Mutating a minibinder against a Sphingomonadaceae DUF6438 protein

The target was a DUF6438 domain-containing protein from Sphingomonadaceae, possibly just one domain of it: MKKSILAGLFLLGGCVTPESAAPPVEVIEYRTSACFGACPVYHIAVSSDGVVAWEGIQHVATSGRRQFVIQPREWEAFKAALAPYRPTGTQVYGSTPETCSGPIATDAPGVEIRWRDNDRDDYLNAYFGCDLEANRALYQALADAPDRLPLNLYIGR

The starting binder had 83 residues: MTKAERRAELRARFPWQPGFSAEEAGLLTPEERERVVDINDRFYEAMRNGGSNLIEVLEEMIALHKELRAVAERRLAEEERRR

Computed backbone of the complex, before any changes:
Amino acid sequence: MKKSILAGLFLLGGCVTPESAAPPVEVIEYRTSACFGACPVYHIAVSSDGVVAWEGIQHVATSGRRQFVIQPREWEAFKAALAPYRPTGTQVYGSTPETCSGPIATDAPGVEIRWRDNDRDDYLNAYFGCDLEANRALYQALADAPDRLPLNLYIGR
Amino acid sequence: MTKAERRAELRARFPWQPGFSAEEAGLLTPEERERVVDINDRFYEAMRNGGSNLIEVLEEMIALHKELRAVAERRLAEEERRR
Repeated sequence: MKKSILAGLFLLGGCVTPESAAPPVEVIEYRTSACFGACPVYHIAVSSDGVVAWEGIQHVATSGRRQFVIQPREWEAFKAALAPYRPTGTQVYGSTPETCSGPIATDAPGVEIRWRDNDRDDYLNAYFGCDLEANRALYQALADAPDRLPLNLYIGR
Repeated sequence: MTKAERRAELRARFPWQPGFSAEEAGLLTPEERERVVDINDRFYEAMRNGGSNLIEVLEEMIALHKELRAVAERRLAEEERRR
């Protein structure tokens, strides 16, 4: 039957509305920083529907924009790896006294992560030189999160 | 040799390395420069490969860079005093 007939069936068959809502899509963006050397520089946007948008910027095997599909388990593992560190709103571990509350080392890399869904838009910027001794477990976990995704051919592992 | 000529010589002979200017790198010994290249490469490999001891390697790199920058600074100051 045509979609316009569903409205007619509603009038004839009682209180039935079409099921039209898909679950909201969640997106996690993950961006590596340049390190003034041969560090892989790339950005990914990973969607809960399993789509990954890759952008290879520097020192990676795949330059430019690509798109591929991951398994639901890979999405869930990547999301779960980052979930303990998701702030409410914005959190910055920066490279300046204004944005770092501890000792600041130079020459470190960093990551930026953004979580977007219907209810929230949260952001973490972590410069790994900000109070590295106190934050080493956090920074290791952030650096490890992409290992949950099939990025080997894109990064060049 | 003038200060400007010394800096130009260092820049021409020693490429820039992450963590060091060409002048700083030129004030290091060959063995010290090899240590810098080695730790930087270990760091880049750790960043690429994932699942490694990235943060441990980063701490080692930062410590070595700090040590050798202090060495280069002392050697430059010594050269300037001898003018």

The site combined target loops (Cys35 to Pro40, Ala105 to Pro109, and the chain end at Arg157) with a helical surface bearing Leu132, Arg136, Tyr139, Gln140 and Asp147. The binder met it mainly through helix 3, helix 4 and the loop between them. All structures and binding changes here came from computation, not experiment. Each mutant was built on the best design so far, called the baseline.

1. Asn49Asp/Gly51Asp scored far below the starting baseline. Binder Gly51 had made a backbone hydrogen bond to target Asp147, whereas Asp51 only grazed target Gln140 and Asp144. Asp49 gained a backbone bond to target Arg157, but the pose shifted. A carboxylate near the target's aspartates may have been unwelcome, as may losing glycine's flexibility.

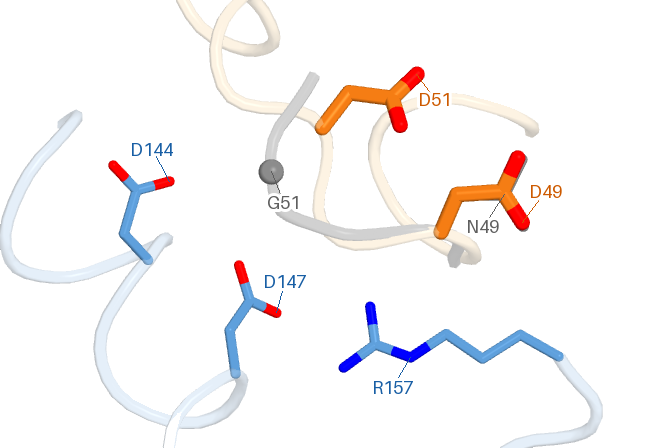
Asn49Asp/Gly51Asp near target Asp144, Asp147 and Arg157, with old side chains gray, new ones orange and target residues blue. Only one of the repeated predictions is pictured each time, with dashes for its possible hydrogen bonds; the text goes by what most predictions agree on, which may be fewer bonds.

2. Tyr44Phe/Leu58Ser was predicted to bind much more weakly. Tyr44, on helix 3, had rested on target Cys35, Gly37, Ala38 and Cys39, and Leu58, on helix 4, on target Ala108, Pro109, Phe128 and Leu132. No reliable complex emerged. Putting a small polar serine against that hydrophobic patch seemed the likelier problem.

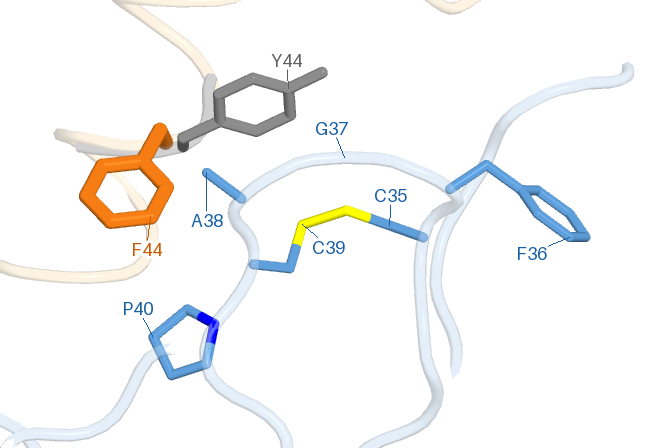
Tyr44Phe laid onto the earlier pose, beside target Cys35 to Pro40.

3. Asn49Trp/Leu54Tyr also scored far below the baseline. Loop residue Asn49 had only brushed target Arg157, and Leu54 had lightly touched target Phe128, Gln140 and Ala143. The mutant's placement was uncertain, so crowding by the aromatic rings was only a guess.

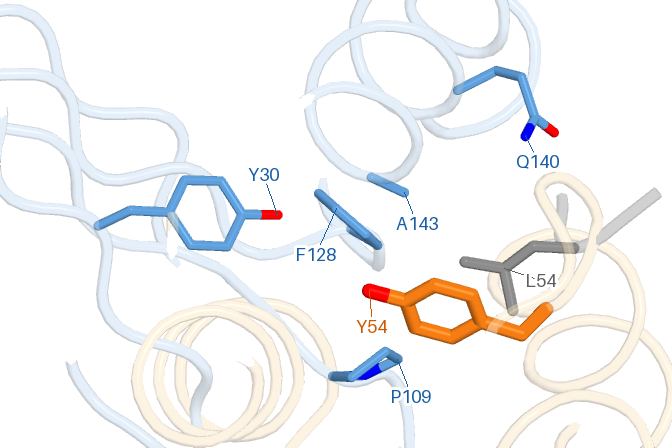
Leu54Tyr laid onto the earlier pose, near target Phe128, Gln140 and Ala143.

4. With Glu59Gln/Met61Leu, predicted binding was much weaker. On helix 4, Glu59 had lain against target Leu132 and formed a salt bridge with Arg136, while Met61 hardly reached target Asp107. The mutant had no dependable pose. Glutamine keeps glutamate's shape without its charge, which made the salt bridge the main suspect.

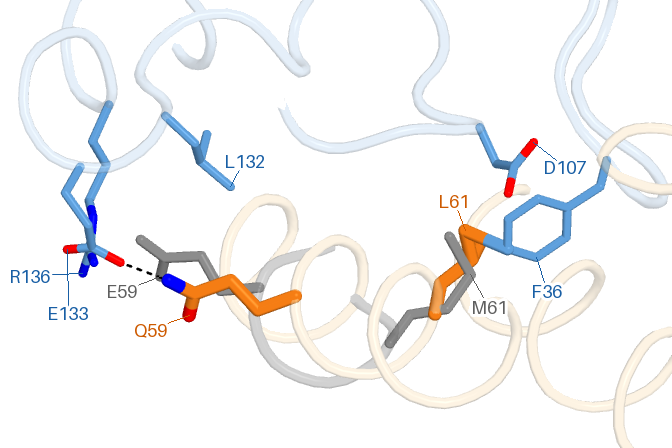
Glu59Gln/Met61Leu with target Asp107, Leu132 and Arg136.

5. Gly50Lys/His65Lys scored above the baseline. Gly50 had scarcely touched target Asp147 and Arg157, and Lys50 packed against both, despite sharing the arginine's charge. Lys65, like the histidine, only skimmed target Asp107. Extra packing and positive charge near these aspartates may have helped, though neither mutation was tested alone. Both were carried forward.

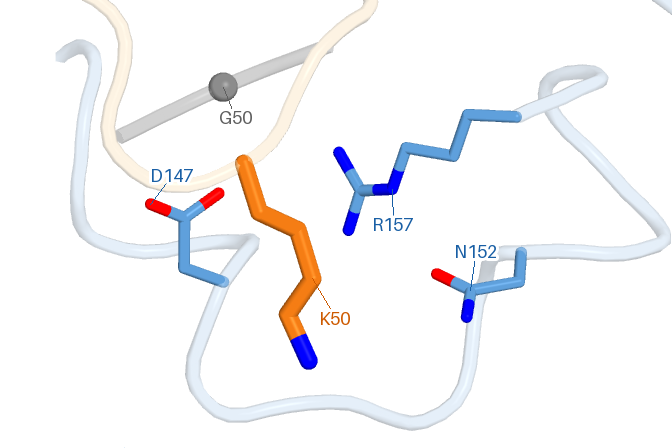
Gly50Lys beside target Asp147, Asn152 and Arg157.

6. Lys50Gly/Gly51Ser fell far below the new baseline. The reversion gave up the lysine's packing, and the backbone hydrogen bond at position 51 moved from target Asp147 to Gln140, while binder Ser52 lost its own bond to Gln140. Together with the first mutant, this suggested that the loop suited glycine at 51.

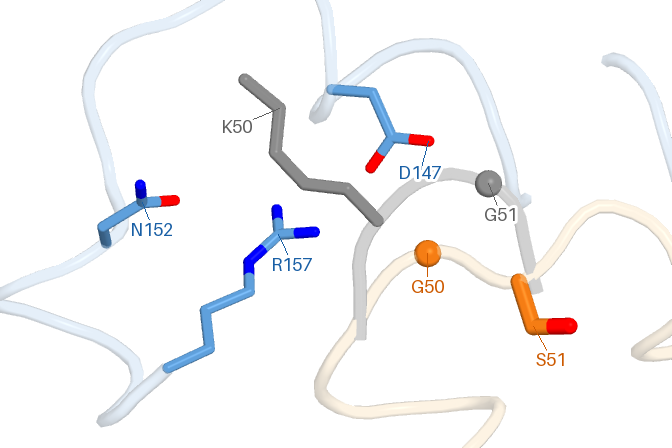
Lys50Gly/Gly51Ser near target Asp147, Asn152 and Arg157.

7. Arg48Tyr/Ile62Tyr was predicted to bind far more weakly. From helix 3, Arg48 had packed on target Pro40 and hydrogen bonded to the backbones of target Ala38, His59 and Ile155. Ile62 had covered target Ala105. No trustworthy pose resulted, plausibly because tyrosine cannot reproduce arginine's spread of hydrogen bond donors.

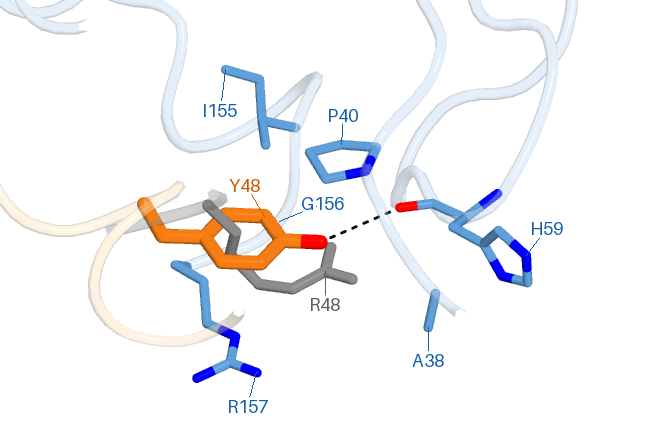
Arg48Tyr among target Ala38, Pro40, His59 and Ile155 to Arg157.

8. Gly19Ser/Glu59Arg scored well below the baseline. Loop residue Gly19 had made only slight contact with target Asp107, while Glu59 had paired with target Arg136. The complex could not be placed with confidence, and turning an attraction into a likely repulsion was a reasonable explanation.

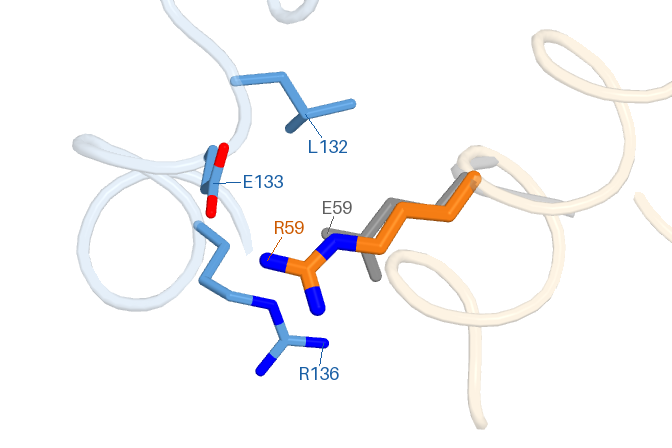
Glu59Arg laid onto the earlier pose, facing target Leu132, Glu133 and Arg136.

9. For Gly19Ser/Lys65Arg, the prediction was much weaker binding. Both positions had only grazed target Asp107. Ser19 now hydrogen bonded to it, and Arg65 bonded to the backbone of target Thr106 and Asp107. Binder Arg48 lost its packing on target Gly156, but the contacts did not really account for the drop.

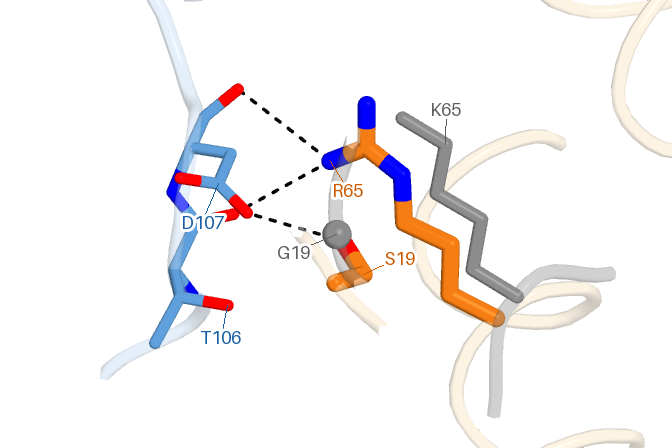
Gly19Ser/Lys65Arg beside target Thr106 and Asp107.

10. Lys65Thr/Arg69Tyr came in far below the baseline. Both helix 4 residues had been in light contact with target Asp107, and the mutant gave no convincing pose. Removing positive charge near that aspartate may have mattered more than such faint contacts implied.

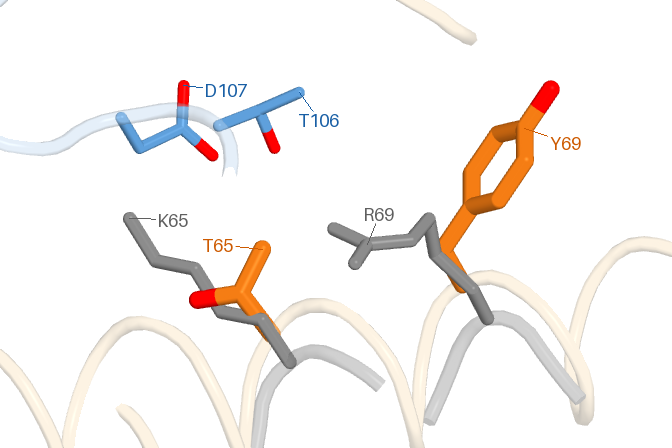
Lys65Thr/Arg69Tyr laid onto the earlier pose, near target Thr106 and Asp107.

11. Phe43Thr/Glu59Ala was predicted to bind much more weakly. On helix 3, Phe43 had packed against target Cys39 and Pro109, but threonine barely reached Cys39. Ala59 lost the salt bridge to target Arg136 and the packing on Leu132. Either shortening could have explained the result.

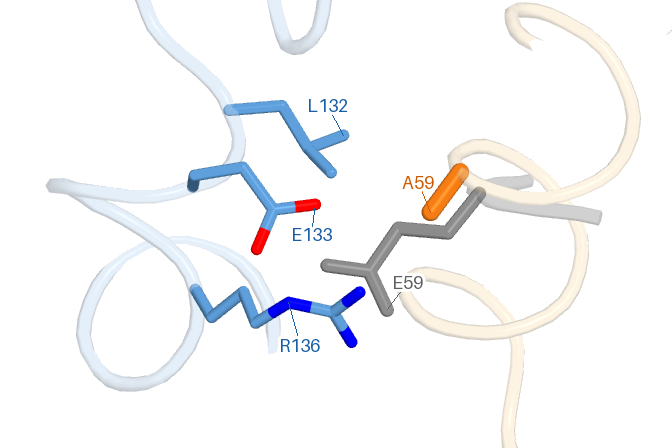
Glu59Ala opposite target Leu132, Glu133 and Arg136.

12. Gly19Asn/Arg48Gln scored far below the baseline. Its pose was unreliable. Gly19 had been peripheral, whereas Arg48 had tied several stretches of target backbone together, and the shorter, neutral glutamine probably could not span them. A cost at position 19 could not be excluded.

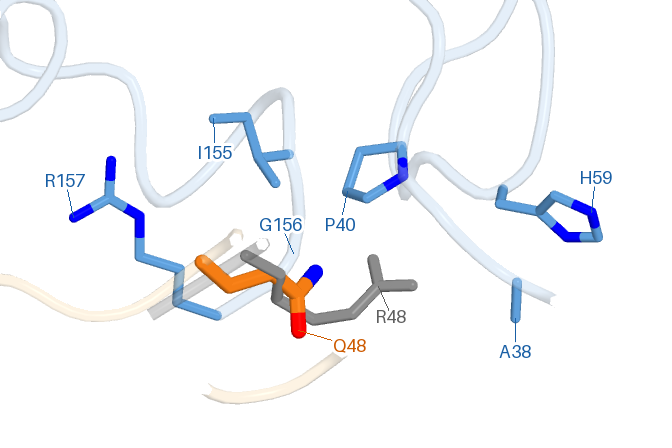
Arg48Gln with target Ala38, Pro40, His59 and Ile155 to Arg157.

13. Predicted binding was far weaker for Phe14Met/Ile55Trp. Phe14, in helix 1, had no steady target contact, but Ile55, in helix 4, had nestled among target Phe128, Arg136, Tyr139 and Gln140. The mutant found no clear docking position, perhaps because tryptophan overfilled that space.

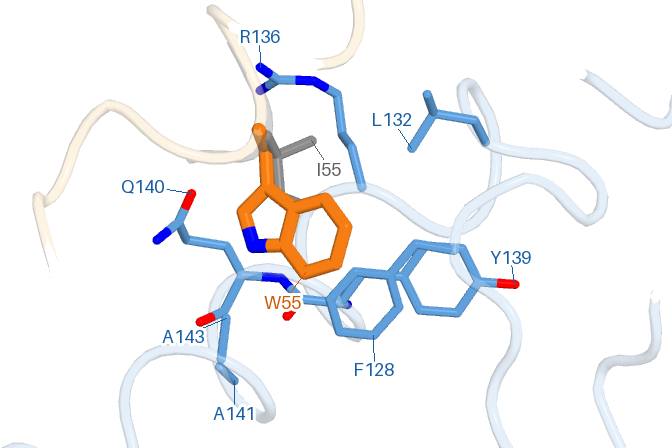
Ile55Trp laid onto the earlier pose, among target Phe128, Leu132, Arg136, Tyr139 and Gln140.

14. Met47Ala/Glu56Asp scored below the baseline. Met47 had reached from helix 3 to target Pro40 and Pro109, while alanine packed only on Cys39. Asp56 turned a glancing contact with target Arg136 into a salt bridge, which apparently did not make up for the lost hydrophobic reach.

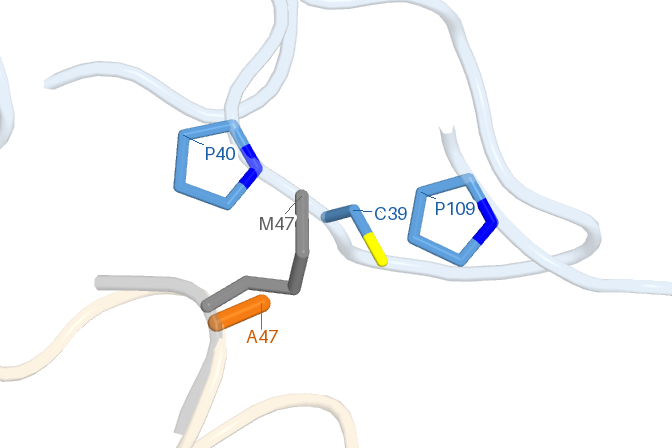
Met47Ala near target Cys39, Pro40 and Pro109.

15. Tyr44Val/Met47Ile was predicted to bind more weakly. Val44 kept the tyrosine's contacts with target Gly37, Ala38 and Cys39. Ile47 packed on target Cys39 and Pro40 but, like the alanine before it, missed Pro109. That may have been the cost, and both new residues are also beta-branched, which helices tend to disfavor.

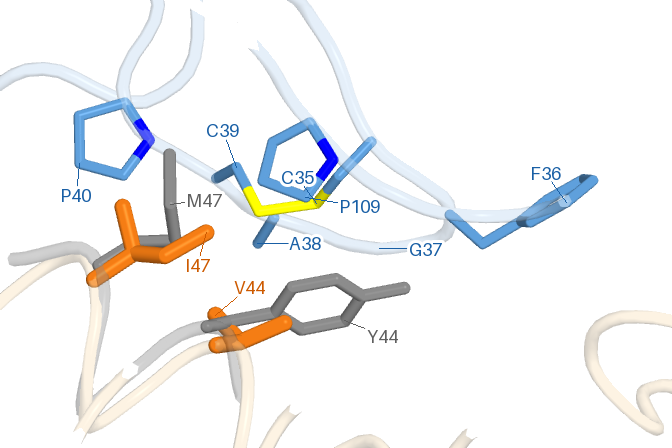
Tyr44Val/Met47Ile against target Cys35 to Pro40 and Pro109.

16. Pro18Tyr/Leu54Thr scored about level with the baseline. Loop residue Pro18 had brushed target Phe36, and tyrosine made no lasting contact. Thr54 traded leucine's light contacts for a backbone hydrogen bond to target Gln140. These changes may have been minor or offset each other, and neither was kept.

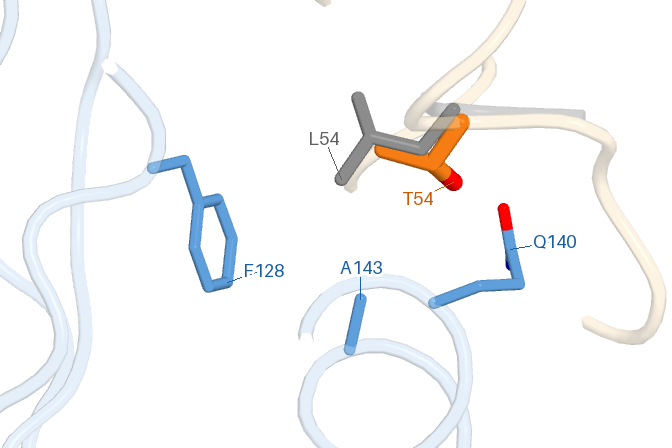
Leu54Thr beside target Phe128, Gln140 and Ala143.

17. Phe43Met/Tyr44Ala was predicted to bind more tightly. Met43 kept target Pro109 but let go of Cys39, and Ala44 kept target Ala38 and Cys39 but lost Gly37. Meanwhile, Leu10 and Arg13 of binder helix 1 packed onto target Phe36, with Arg13 also bonding to its backbone. Removing the two rings may have let helix 1 approach that loop. The pair joined the baseline.

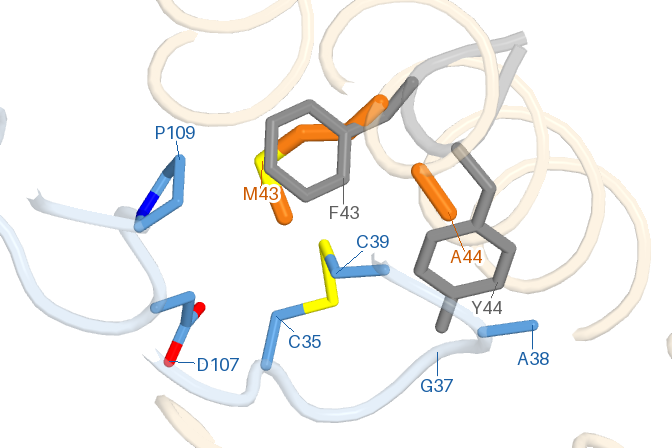
Phe43Met/Tyr44Ala near target Gly37, Ala38, Cys39 and Pro109.

18. Leu58Ala/Glu59Ile landed far below this baseline. Leu58 had packed on target Ala108, Phe128 and Leu132, but alanine only grazed Leu132. Ile59 packed on Leu132 and gave up the salt bridge to target Arg136. Binder Leu10 also lost its packing on target Phe36, so the damage seemed to extend beyond helix 4.

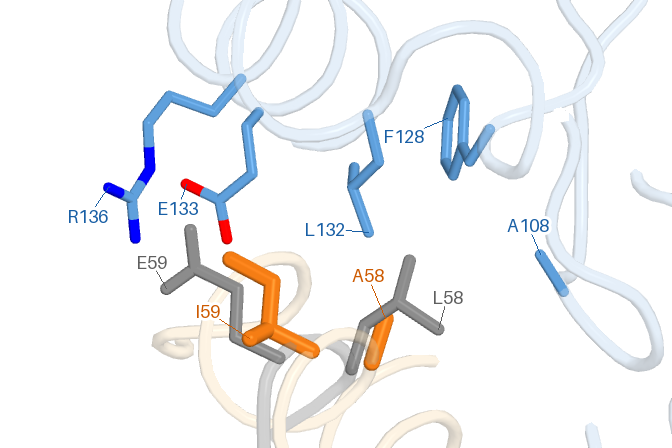
Leu58Ala/Glu59Ile facing target Ala108, Phe128, Leu132 and Arg136.

19. Ala44Ser/Ile55Met scored below the baseline. Ser44 added hydrogen bonds to the backbone of target Ala38 and Cys39. Met55 kept isoleucine's packing on target Leu132, Arg136, Tyr139 and Gln140 and added Phe128. Binder Arg6 lost contact with target Ala38, but otherwise the contacts left the decline unexplained.

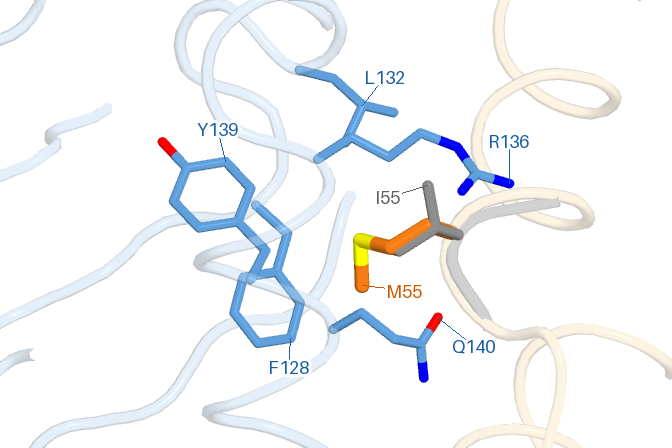
Ile55Met among target Phe128, Leu132, Arg136, Tyr139 and Gln140.

The best design overall was mutant 17, which carried Phe43Met/Tyr44Ala/Gly50Lys/His65Lys and scored far above the start, with a confidently predicted interface: MTKAERRAELRARFPWQPGFSAEEAGLLTPEERERVVDINDRMAEAMRNKGSNLIEVLEEMIALKKELRAVAERRLAEEERRR

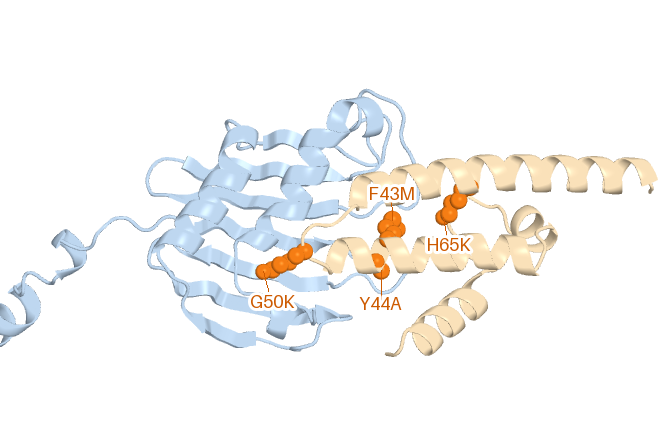
The final complex, with the target pale blue, the binder pale orange and side chains that differ from the start as orange spheres.

Because mutations came in pairs, the preferences at single positions remained inferences. On helix 3, the predictions favored Arg48 for bonding to the target's backbone, methionines at 43 and 47 against target Pro109, and a small Ala44 against target Ala38 and Cys39, with helix 1 covering target Phe36. In the connecting loop they favored Lys50 and Gly51 beside target Asp147. On helix 4 they favored aliphatic Ile55 and Leu58 around target Leu132, an acidic Glu59 opposite target Arg136, and Lys65, which ended in a salt bridge with target Asp107.

The changes to avoid, on these predictions, were replacing binder Arg48 or Gly51, removing the negative charge at 59, shortening Met47 or Leu58, and putting a bulky ring at 55. Added hydrogen bonds or salt bridges were no guarantee of a better score.